The target is an Rrf2 family transcriptional regulator from Eubacteriales, and the sequence used may be only one domain of it. Its site is a surface of helices and adjoining loops, where leucines and a methionine lie among acidic and basic side chains. All structures and binding changes described here come from computational prediction, and none has been observed experimentally.

Target sequence: MQLTMTTDYALRCMLYLAGKEGLSSSTEIGEAVGLNKIFVQKVLRILRDAGLVTSTHGVTGGYRLAKRAKEIVLLDIILLFEKTMKINRCLEPDGLCKRNEACPMHVYYEELQMTLESFFGRDTLQDVIDYGKNKKRKGMIILEKE

Starting design, a 76-residue minibinder: DSAFLRSVRRRRPRTMRGRRRRANQIYDYLRENPDASAEEKRALRARFRELMEQMQENVRSGRAADDEGEEDEEEQ

Modelled complex:
């Protein structure tokens, strides 16, 4: 499985917003995460419609998280943007291989699938931020500006 | 016929938080009970998939009863 670019962009926008106090414009967000403004606006609209961000209208308007970062589970963002999280076609309801329960590969993929979904279902945006702060000396994925 | 499977069938969470908690409980039980029967494992995996589908529907519909619904319903 490879997450789509849209999902990756949504995660980056959400992490940026989680580290901010107050409102951030789509221009500001786009510059911070390296994405063009139009695409950021598309992602933010989907996030707003799902209740994960709120927007304020006007010249001083912008976007912020609708919930605390510790209340936003990564799985919620992934389920919003991914049509399917299935790692293999045999896990799809209409999969080509309608294998019985005796297929060793189907059983293996199903257990891996549940592991993946459980992993995303336990970590919040705050957990990702906290991991980054605690691990910055060891080549962290998320870097904190000094 | 485990007590855990009977609990999973009896209690049906109605909030996103409850559904996530139940899905996590099912995953943990399956990891910790590799000797459970094939029938029990199949039933628990099916319930896990059902919870995943419900969570996806909730996220895509926005704001539907996430933190304001009843805790759990018991099935008669």
């Amino acid at each position: 499985m490879q997450l789509t670019m849209t999902t990756d962009y949504a995660l980056r926008c959400m992490l940026y917003l989680a580290g901010k106090e107050g409102l951030s414009s789509s221009t500001e967000i786009g510059e911070a995460v390296g994405l063009n403004k139009i695409f950021v606006q598309k992602v933010l609209r989907i996030l707003r419609d799902a209740g994960l961000v709120t927007s304020t209208h006007g010249v001083t308007g912008g976007y912020r998280l609708a919930k605390r970062a510790k209340e936003i589970v990564l799985l919620d963002i992934i389920l919003l943007f991914e049509k399917t999280m299935k790692i293999n076609r045999c896990l799809e309801p209409d999969g080509l291989c309608k294998r019985n329960e005796a297929c060793p590969m189907h059983v293996y993929y199903e257990e891996l699938q549940m592991t993946l979904e459980s992993f995303f279902g336990r970590d919040t945006l705050q957990d990702v931020i906290d991991y980054g702060k605690n691990k910055k000396r060891k080549g962290m994925i998320i870097l904190e500006k000094e | 016929d485990s007590a855990f499977l009977r609990s999973v069938r009896r209690r049906r969470p109605r909030t996103m938080r409850g559904r996530r908690r139940r899905a996590n409980q099912i995953y943990d039980y399956l990891r910790e009970n590799p000797d459970a029967s094939a029938e029990e494992k199949r039933a628990l995996r099916a319930r896990f998939r059902e919870l995943m589908e419900q969570m996806q529907e909730n996220v895509r519909s926005g704001r539907a009863a996430d933190d304001e619904g009843e805790e759990d319903e018991e099935e008669q």

The binder meets the target with its second and third helices. Every swap is made in the binder, and contact partners are target residues.

The first variant carries N24S in helix 2, where the asparagine lies against target R122 and hydrogen bonds to it through backbone. The swap is predicted to neither help nor hurt binding, and the starting design is retained. Serine keeps that bond and adds another to R122, but no longer packs there, which may amount to an even trade.

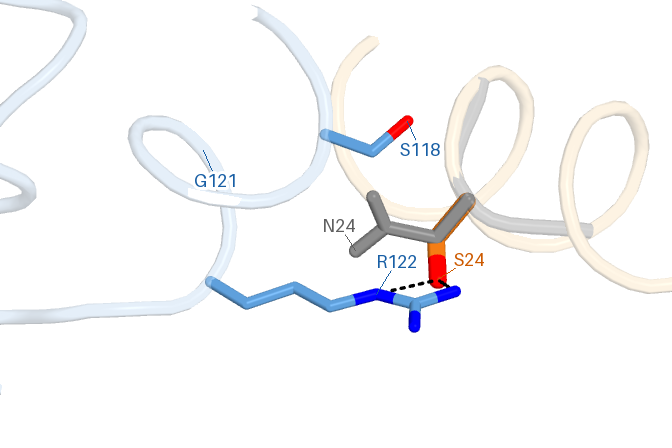
N24S near target S118, G121 and R122, with the old side chain gray, the new one orange and target residues blue. Each close-up shows one of several predicted models, with close polar atoms joined by dashes; the text follows the consensus of the predictions, so the two can differ.

R20E+D28P+R60Q replaces binder residues that form salt bridges with target D76 (R20) and R122 (D28), and that hydrogen bond to the backbone of L79 and E82 (R60). This variant may well bind far less tightly than the best design so far and is dropped. It cannot be placed reliably on the target. Glutamate facing D76 and proline within a helix are both plausible causes.

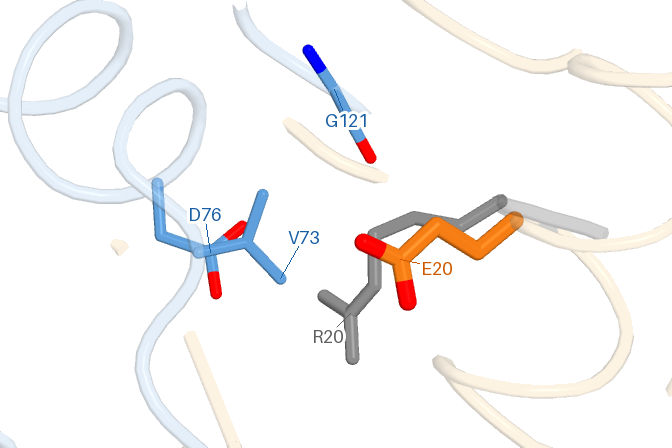
R20E near target V73, D76 and G121, with the variant laid onto the earlier design's pose.

In R20H+V59M, the outgoing arginine rests on target V73 and pairs with D76, while the valine in helix 3 contacts D76 and L80. The pair produces much tighter predicted binding and becomes the best design so far. H20 hydrogen bonds to D76 and packs against it, V73 and L75, and M59 extends to target L52. Fuller coverage of these nonpolar side chains probably helps, although this variant cannot divide the credit.

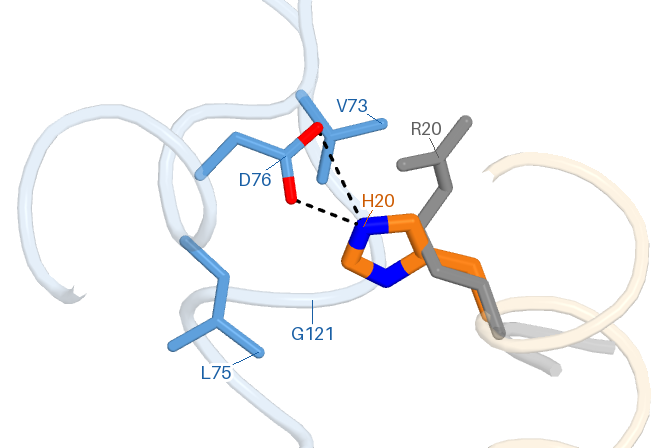
R20H beside target V73, L75, D76 and G121.

R42A+R49Q+M59W alters helix 3, where R42 has no lasting contact, R49 pairs with target E110, and M59 sits on L52, D76 and L80. The combination hurts predicted binding and is set aside. Tryptophan additionally reaches target A50 and L79 and hydrogen bonds to D76, but Q49 loses the salt bridge. The binder also shifts, and its Q56 and R60 release the L79 backbone, while R60 picks up that of K83. These losses may outweigh the larger ring's packing.

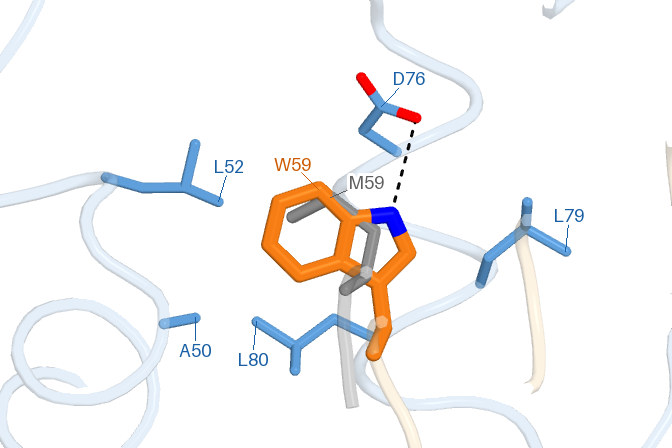
M59W among target A50, L52, D76, L79 and L80.

H20R+F48Y exchanges the histidine on target V73, L75 and D76, along with the helix 3 phenylalanine on M114 and E117. The variant is expected to bind less tightly than the best design so far and is not kept. Y48 retains its packing and adds a hydrogen bond to E117. R20 regains the D76 salt bridge but packs only on V73, making it the likelier source of the decline.

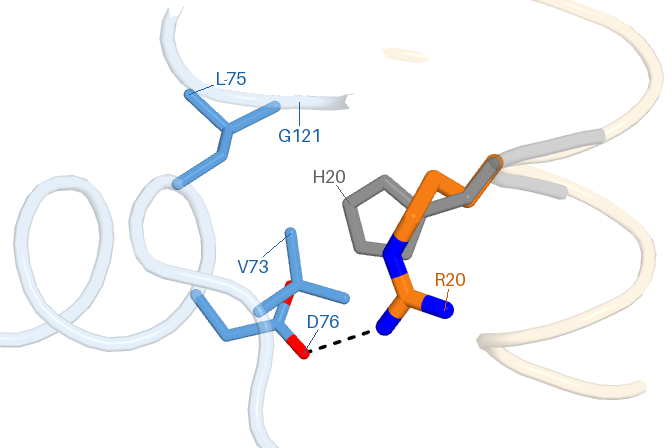
H20R beside target V73, L75, D76 and G121.

H20R+N24H combines the same histidine swap with replacement of the asparagine against target R122. Compared with the best design so far, it gives much looser modelled binding and is discarded. R20 again lacks the L75 contact. H24 packs on G121 and R122 and hydrogen bonds to the G121 backbone, and binder R45 gains a salt bridge with E111. These contacts do not explain so large a drop.

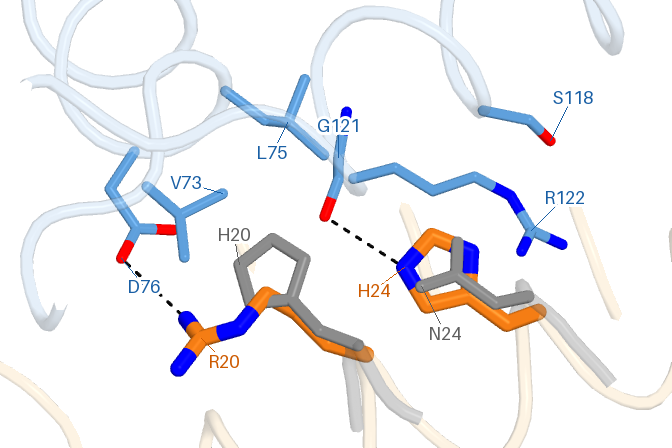
H20R and N24H with target V73, L75, D76, S118, G121 and R122.

A65F changes an alanine in the loop after helix 3 that has no consistent contact with the target. The swap is predicted to help binding and is carried forward. The phenylalanine lies against target G51, L52 and K67. Since it is the only change, the gain is its own, probably because the ring covers nonpolar surface beyond the reach of a methyl group.

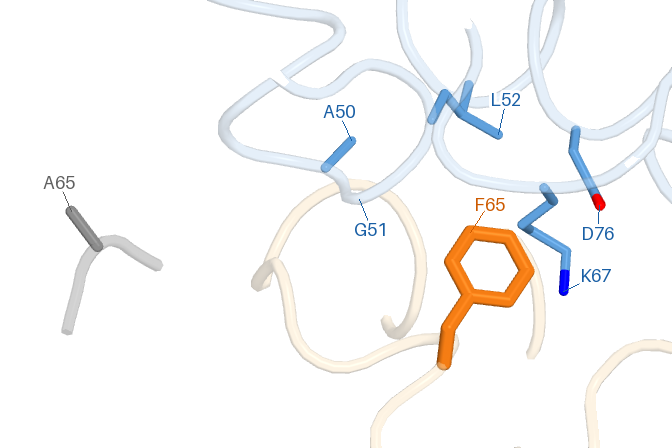
A65F near target A50, G51, L52, K67 and D76, with the old binder laid onto the new pose.

M16A+M52F+M59Q replaces binder methionines that graze target D76 (M16), contact L75 and E117 (M52), and rest on L52, D76 and L80 (M59). By prediction, this variant may well bind far less tightly, and it is rejected. No dependable bound arrangement emerges. A rigid ring at 52 might crowd the interface, and a polar amide at 59 might suit the leucines poorly, but neither is tested alone.

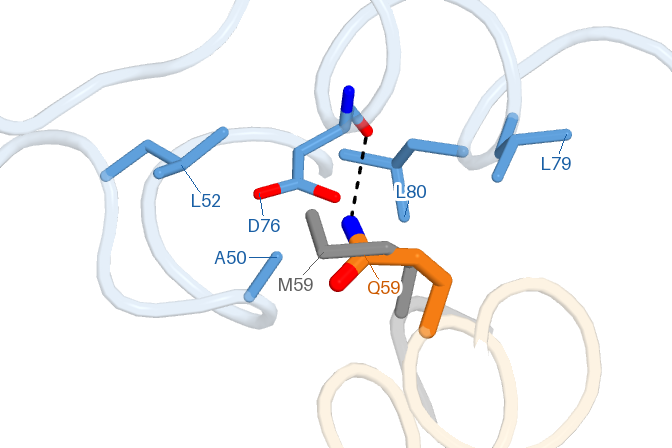
M59Q near target A50, L52, D76, L79 and L80.

F48I+M59K+R60K changes the ring on target M114 and E117, the methionine on L52, D76 and L80, and the arginine bonded to the L79 and E82 backbone. It produces much looser predicted binding, leaving the best design so far unchanged. Its placement is uncertain, so new contacts cannot be assigned. Losing the ring, bringing a charge near leucines and giving up arginine's branched hydrogen bonding could each contribute.

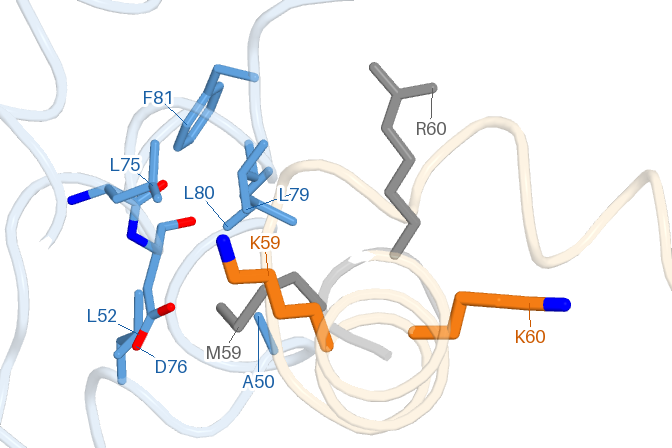
M59K and R60K near target L52, D76, L79 and L80, with the variant laid onto the earlier design's pose.

In Q56A+R60Y+E68K, the original Q56 and R60 both hydrogen bond to the backbone of target L79 and E82, and E68 in the binder's loop pairs with K67. These swaps hurt computed binding and are not adopted. A56 and Y60 only brush the target, and K68 makes no lasting contact. Binder R49 also moves from E110 to E117, close to the like charge of K86. The lost polar anchors probably account for the decline.

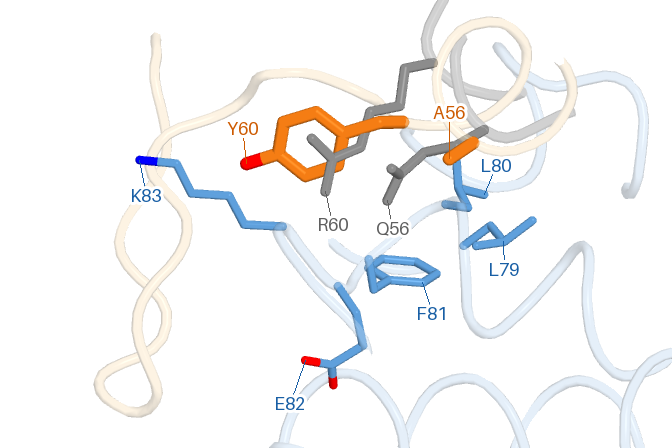
R60Y and Q56A beside target L79, L80, F81, E82 and K83.

F48M+R49K+F65Q replaces the ring on target M114 and E117, the arginine paired with E110, and the loop ring on G51, L52 and K67. The variant is expected to bind far less tightly than the best design so far and is dropped. M48 holds only M114, K49 merely grazes K86, and Q65 comes away from the target. The binder shifts, bringing its M52 onto L79 but separating its E68 from K67. Weakening several parts of the interface at once is the likely cause.

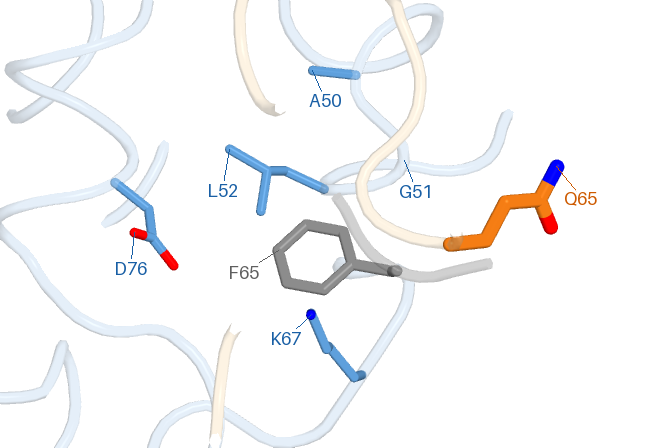
F65Q near target A50, G51, L52, K67 and D76.

N24D+L30Y+Q56K changes the asparagine against target R122, a helix 2 leucine that scarcely reaches M114, and the glutamine bonded to the L79 and E82 backbone. Together the swaps produce tighter predicted binding, giving a new best design so far. D24 adds a salt bridge with R122, and Y30 packs on M114 and E111 while hydrogen bonding to the latter. K56 stays on L79 but bonds to the K83 backbone, and binder M59 leaves L80. Any of the new interactions could underlie the gain.

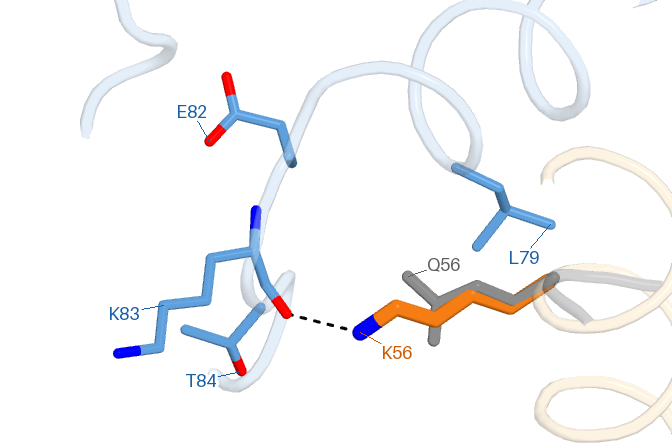
Q56K beside target L79, E82, K83 and T84.

H20R+D24R replaces the histidine on target V73, L75 and D76 and the aspartate paired with R122. The pair hurts modelled binding and is set aside. R20 trades the histidine's broader packing for a salt bridge, and R24 makes only glancing contact with R122, as might be expected of like charges. Binder M59 returns to L80, apparently without compensating.

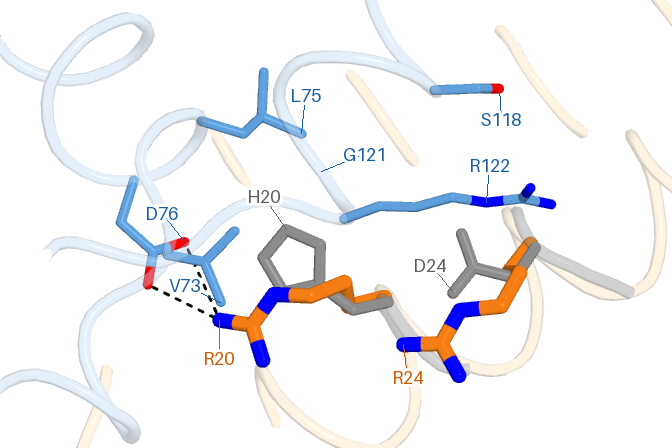
H20R and D24R with target V73, L75, D76, S118, G121 and R122.

R45E+E68Y changes the helix 3 arginine that lies on target M114 and pairs with E110, and the loop glutamate paired with K67. This variant may well bind far less tightly, according to the prediction, and is not kept. It has no reliable position on the target. Neither salt bridge is possible with the new side chains, and E45 would probably be repelled by E110.

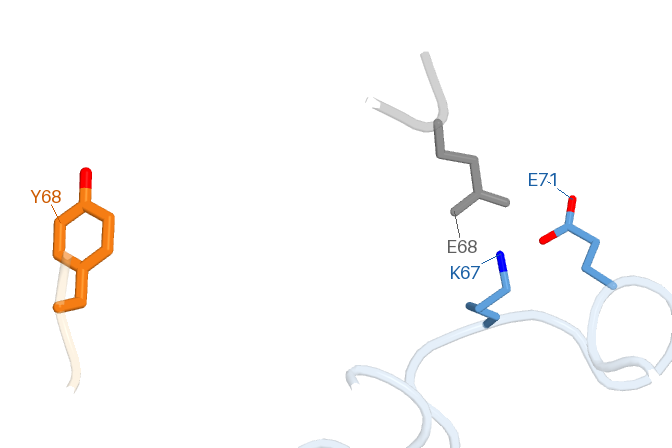
E68Y near target K67 and E71, with the variant laid onto the earlier design's pose.

D24H replaces only the aspartate that packs against target R122 and forms a salt bridge with it. Predicted binding is about equivalent, so D24 stays. Histidine lies on G121 and R122 and hydrogen bonds to the G121 backbone. The salt bridge thus seems replaceable, which makes it a less obvious explanation for the gain from N24D+L30Y+Q56K.

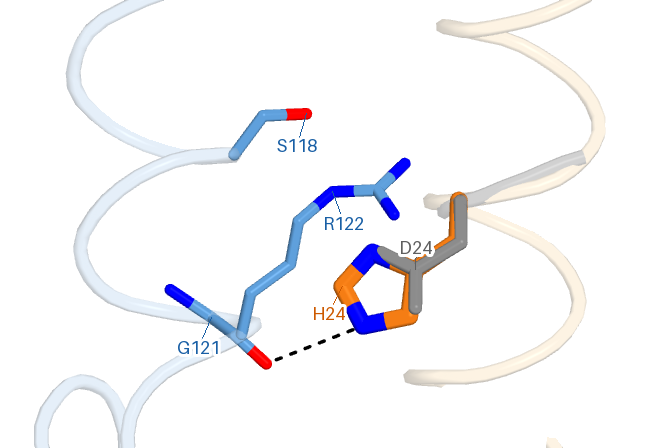
D24H near target S118, G121 and R122.

E53R changes a helix 3 glutamate that only lightly touches target K86. The swap greatly hurts predicted binding and is rejected. The variant cannot be positioned with any confidence. Repulsion between the arginine and K86 is plausible, although so faint an original contact does not fully explain the size of the effect.

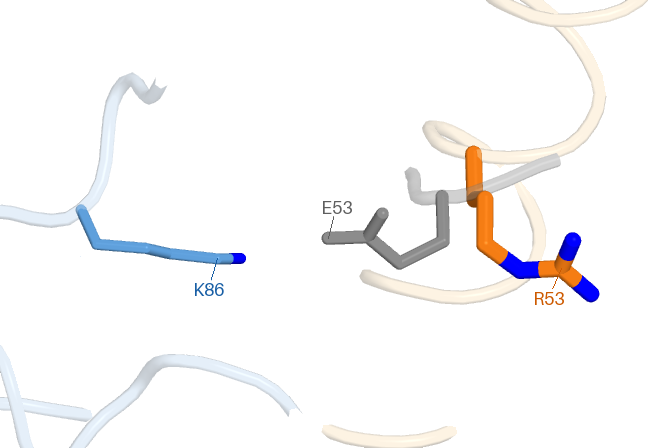
E53R near target K86.

H20R, now without accompanying swaps, replaces the histidine that packs on target V73, L75 and D76 and hydrogen bonds to D76. Taken alone, it is expected to bind less tightly than the best design so far, and H20 is retained. Arginine keeps V73 and pairs with D76 but misses L75. A compact ring therefore seems to fit better than a long charged chain. H20 probably contributed to the gain from R20H+V59M, and its removal could explain the declines with H20R+F48Y and H20R+D24R.

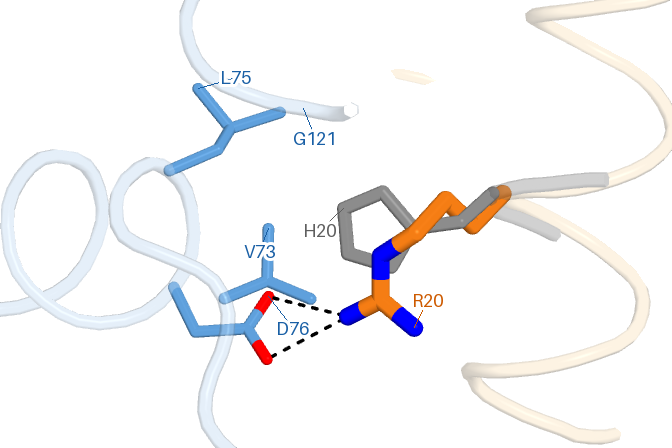
H20R beside target V73, L75, D76 and G121.

Y27Q+R45L replaces the helix 2 tyrosine that covers target M114, T115 and S118 and hydrogen bonds to T115, together with the arginine on E110 and M114. It produces much looser computed binding and is discarded. No trustworthy bound arrangement is found. Both original residues flank M114, so the loss of aromatic packing, of the E110 salt bridge or of both may be responsible.

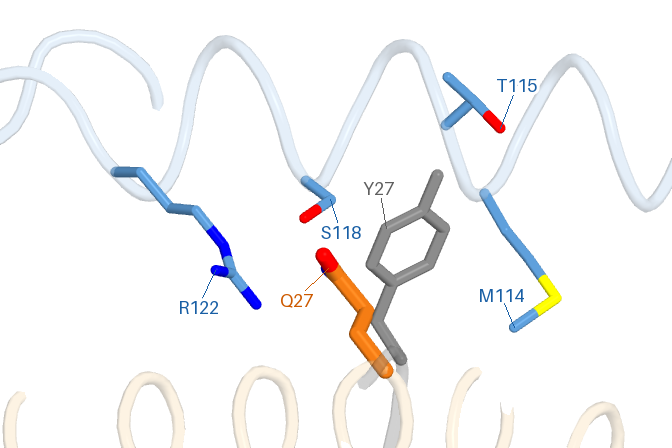
Y27Q near target M114, T115, S118 and R122, with the variant laid onto the earlier design's pose.

The best design overall carries R20H+N24D+L30Y+Q56K+V59M+A65F. It is predicted to bind far more tightly than the starting design, with a confidently modelled interface.

Final design: DSAFLRSVRRRRPRTMRGRHRRADQIYDYYRENPDASAEEKRALRARFRELMEQMKENMRSGRAFDDEGEEDEEEQ

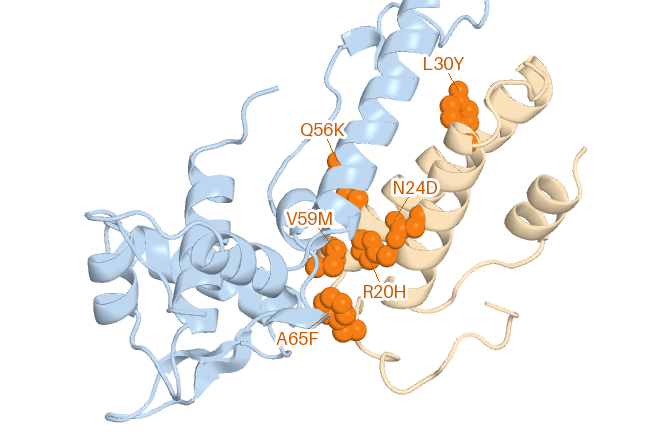
The whole final complex, with the target pale blue, the binder pale orange and side chains that differ from the start as orange spheres.

For this target, the predictions favor covering its nonpolar patches while matching the charges around them. Single swaps give the clearest support to histidine over arginine at binder position 20, against target V73, L75 and D76, and to phenylalanine over alanine at 65, against G51, L52 and K67. Evidence from combined swaps favors aromatic binder residues at 27, 30 and 48 around target M114, and flexible methionines at 52 and 59 against the target's leucines.

Among the binder's polar residues, the predictions favor keeping arginines at 45 and 49 for target E110, hydrogen bond donors at 56 and 60 for the backbone from L79 to K83, and acids at 28 and 68 for R122 and K67, although none is tested alone. Binder position 24 is more tolerant, with serine matching asparagine and histidine matching aspartate. The predictions argue against arginine at binder position 53 near target K86 and, less directly, against other like-charge pairings, proline within helix 2, and polar side chains at 59 or 65.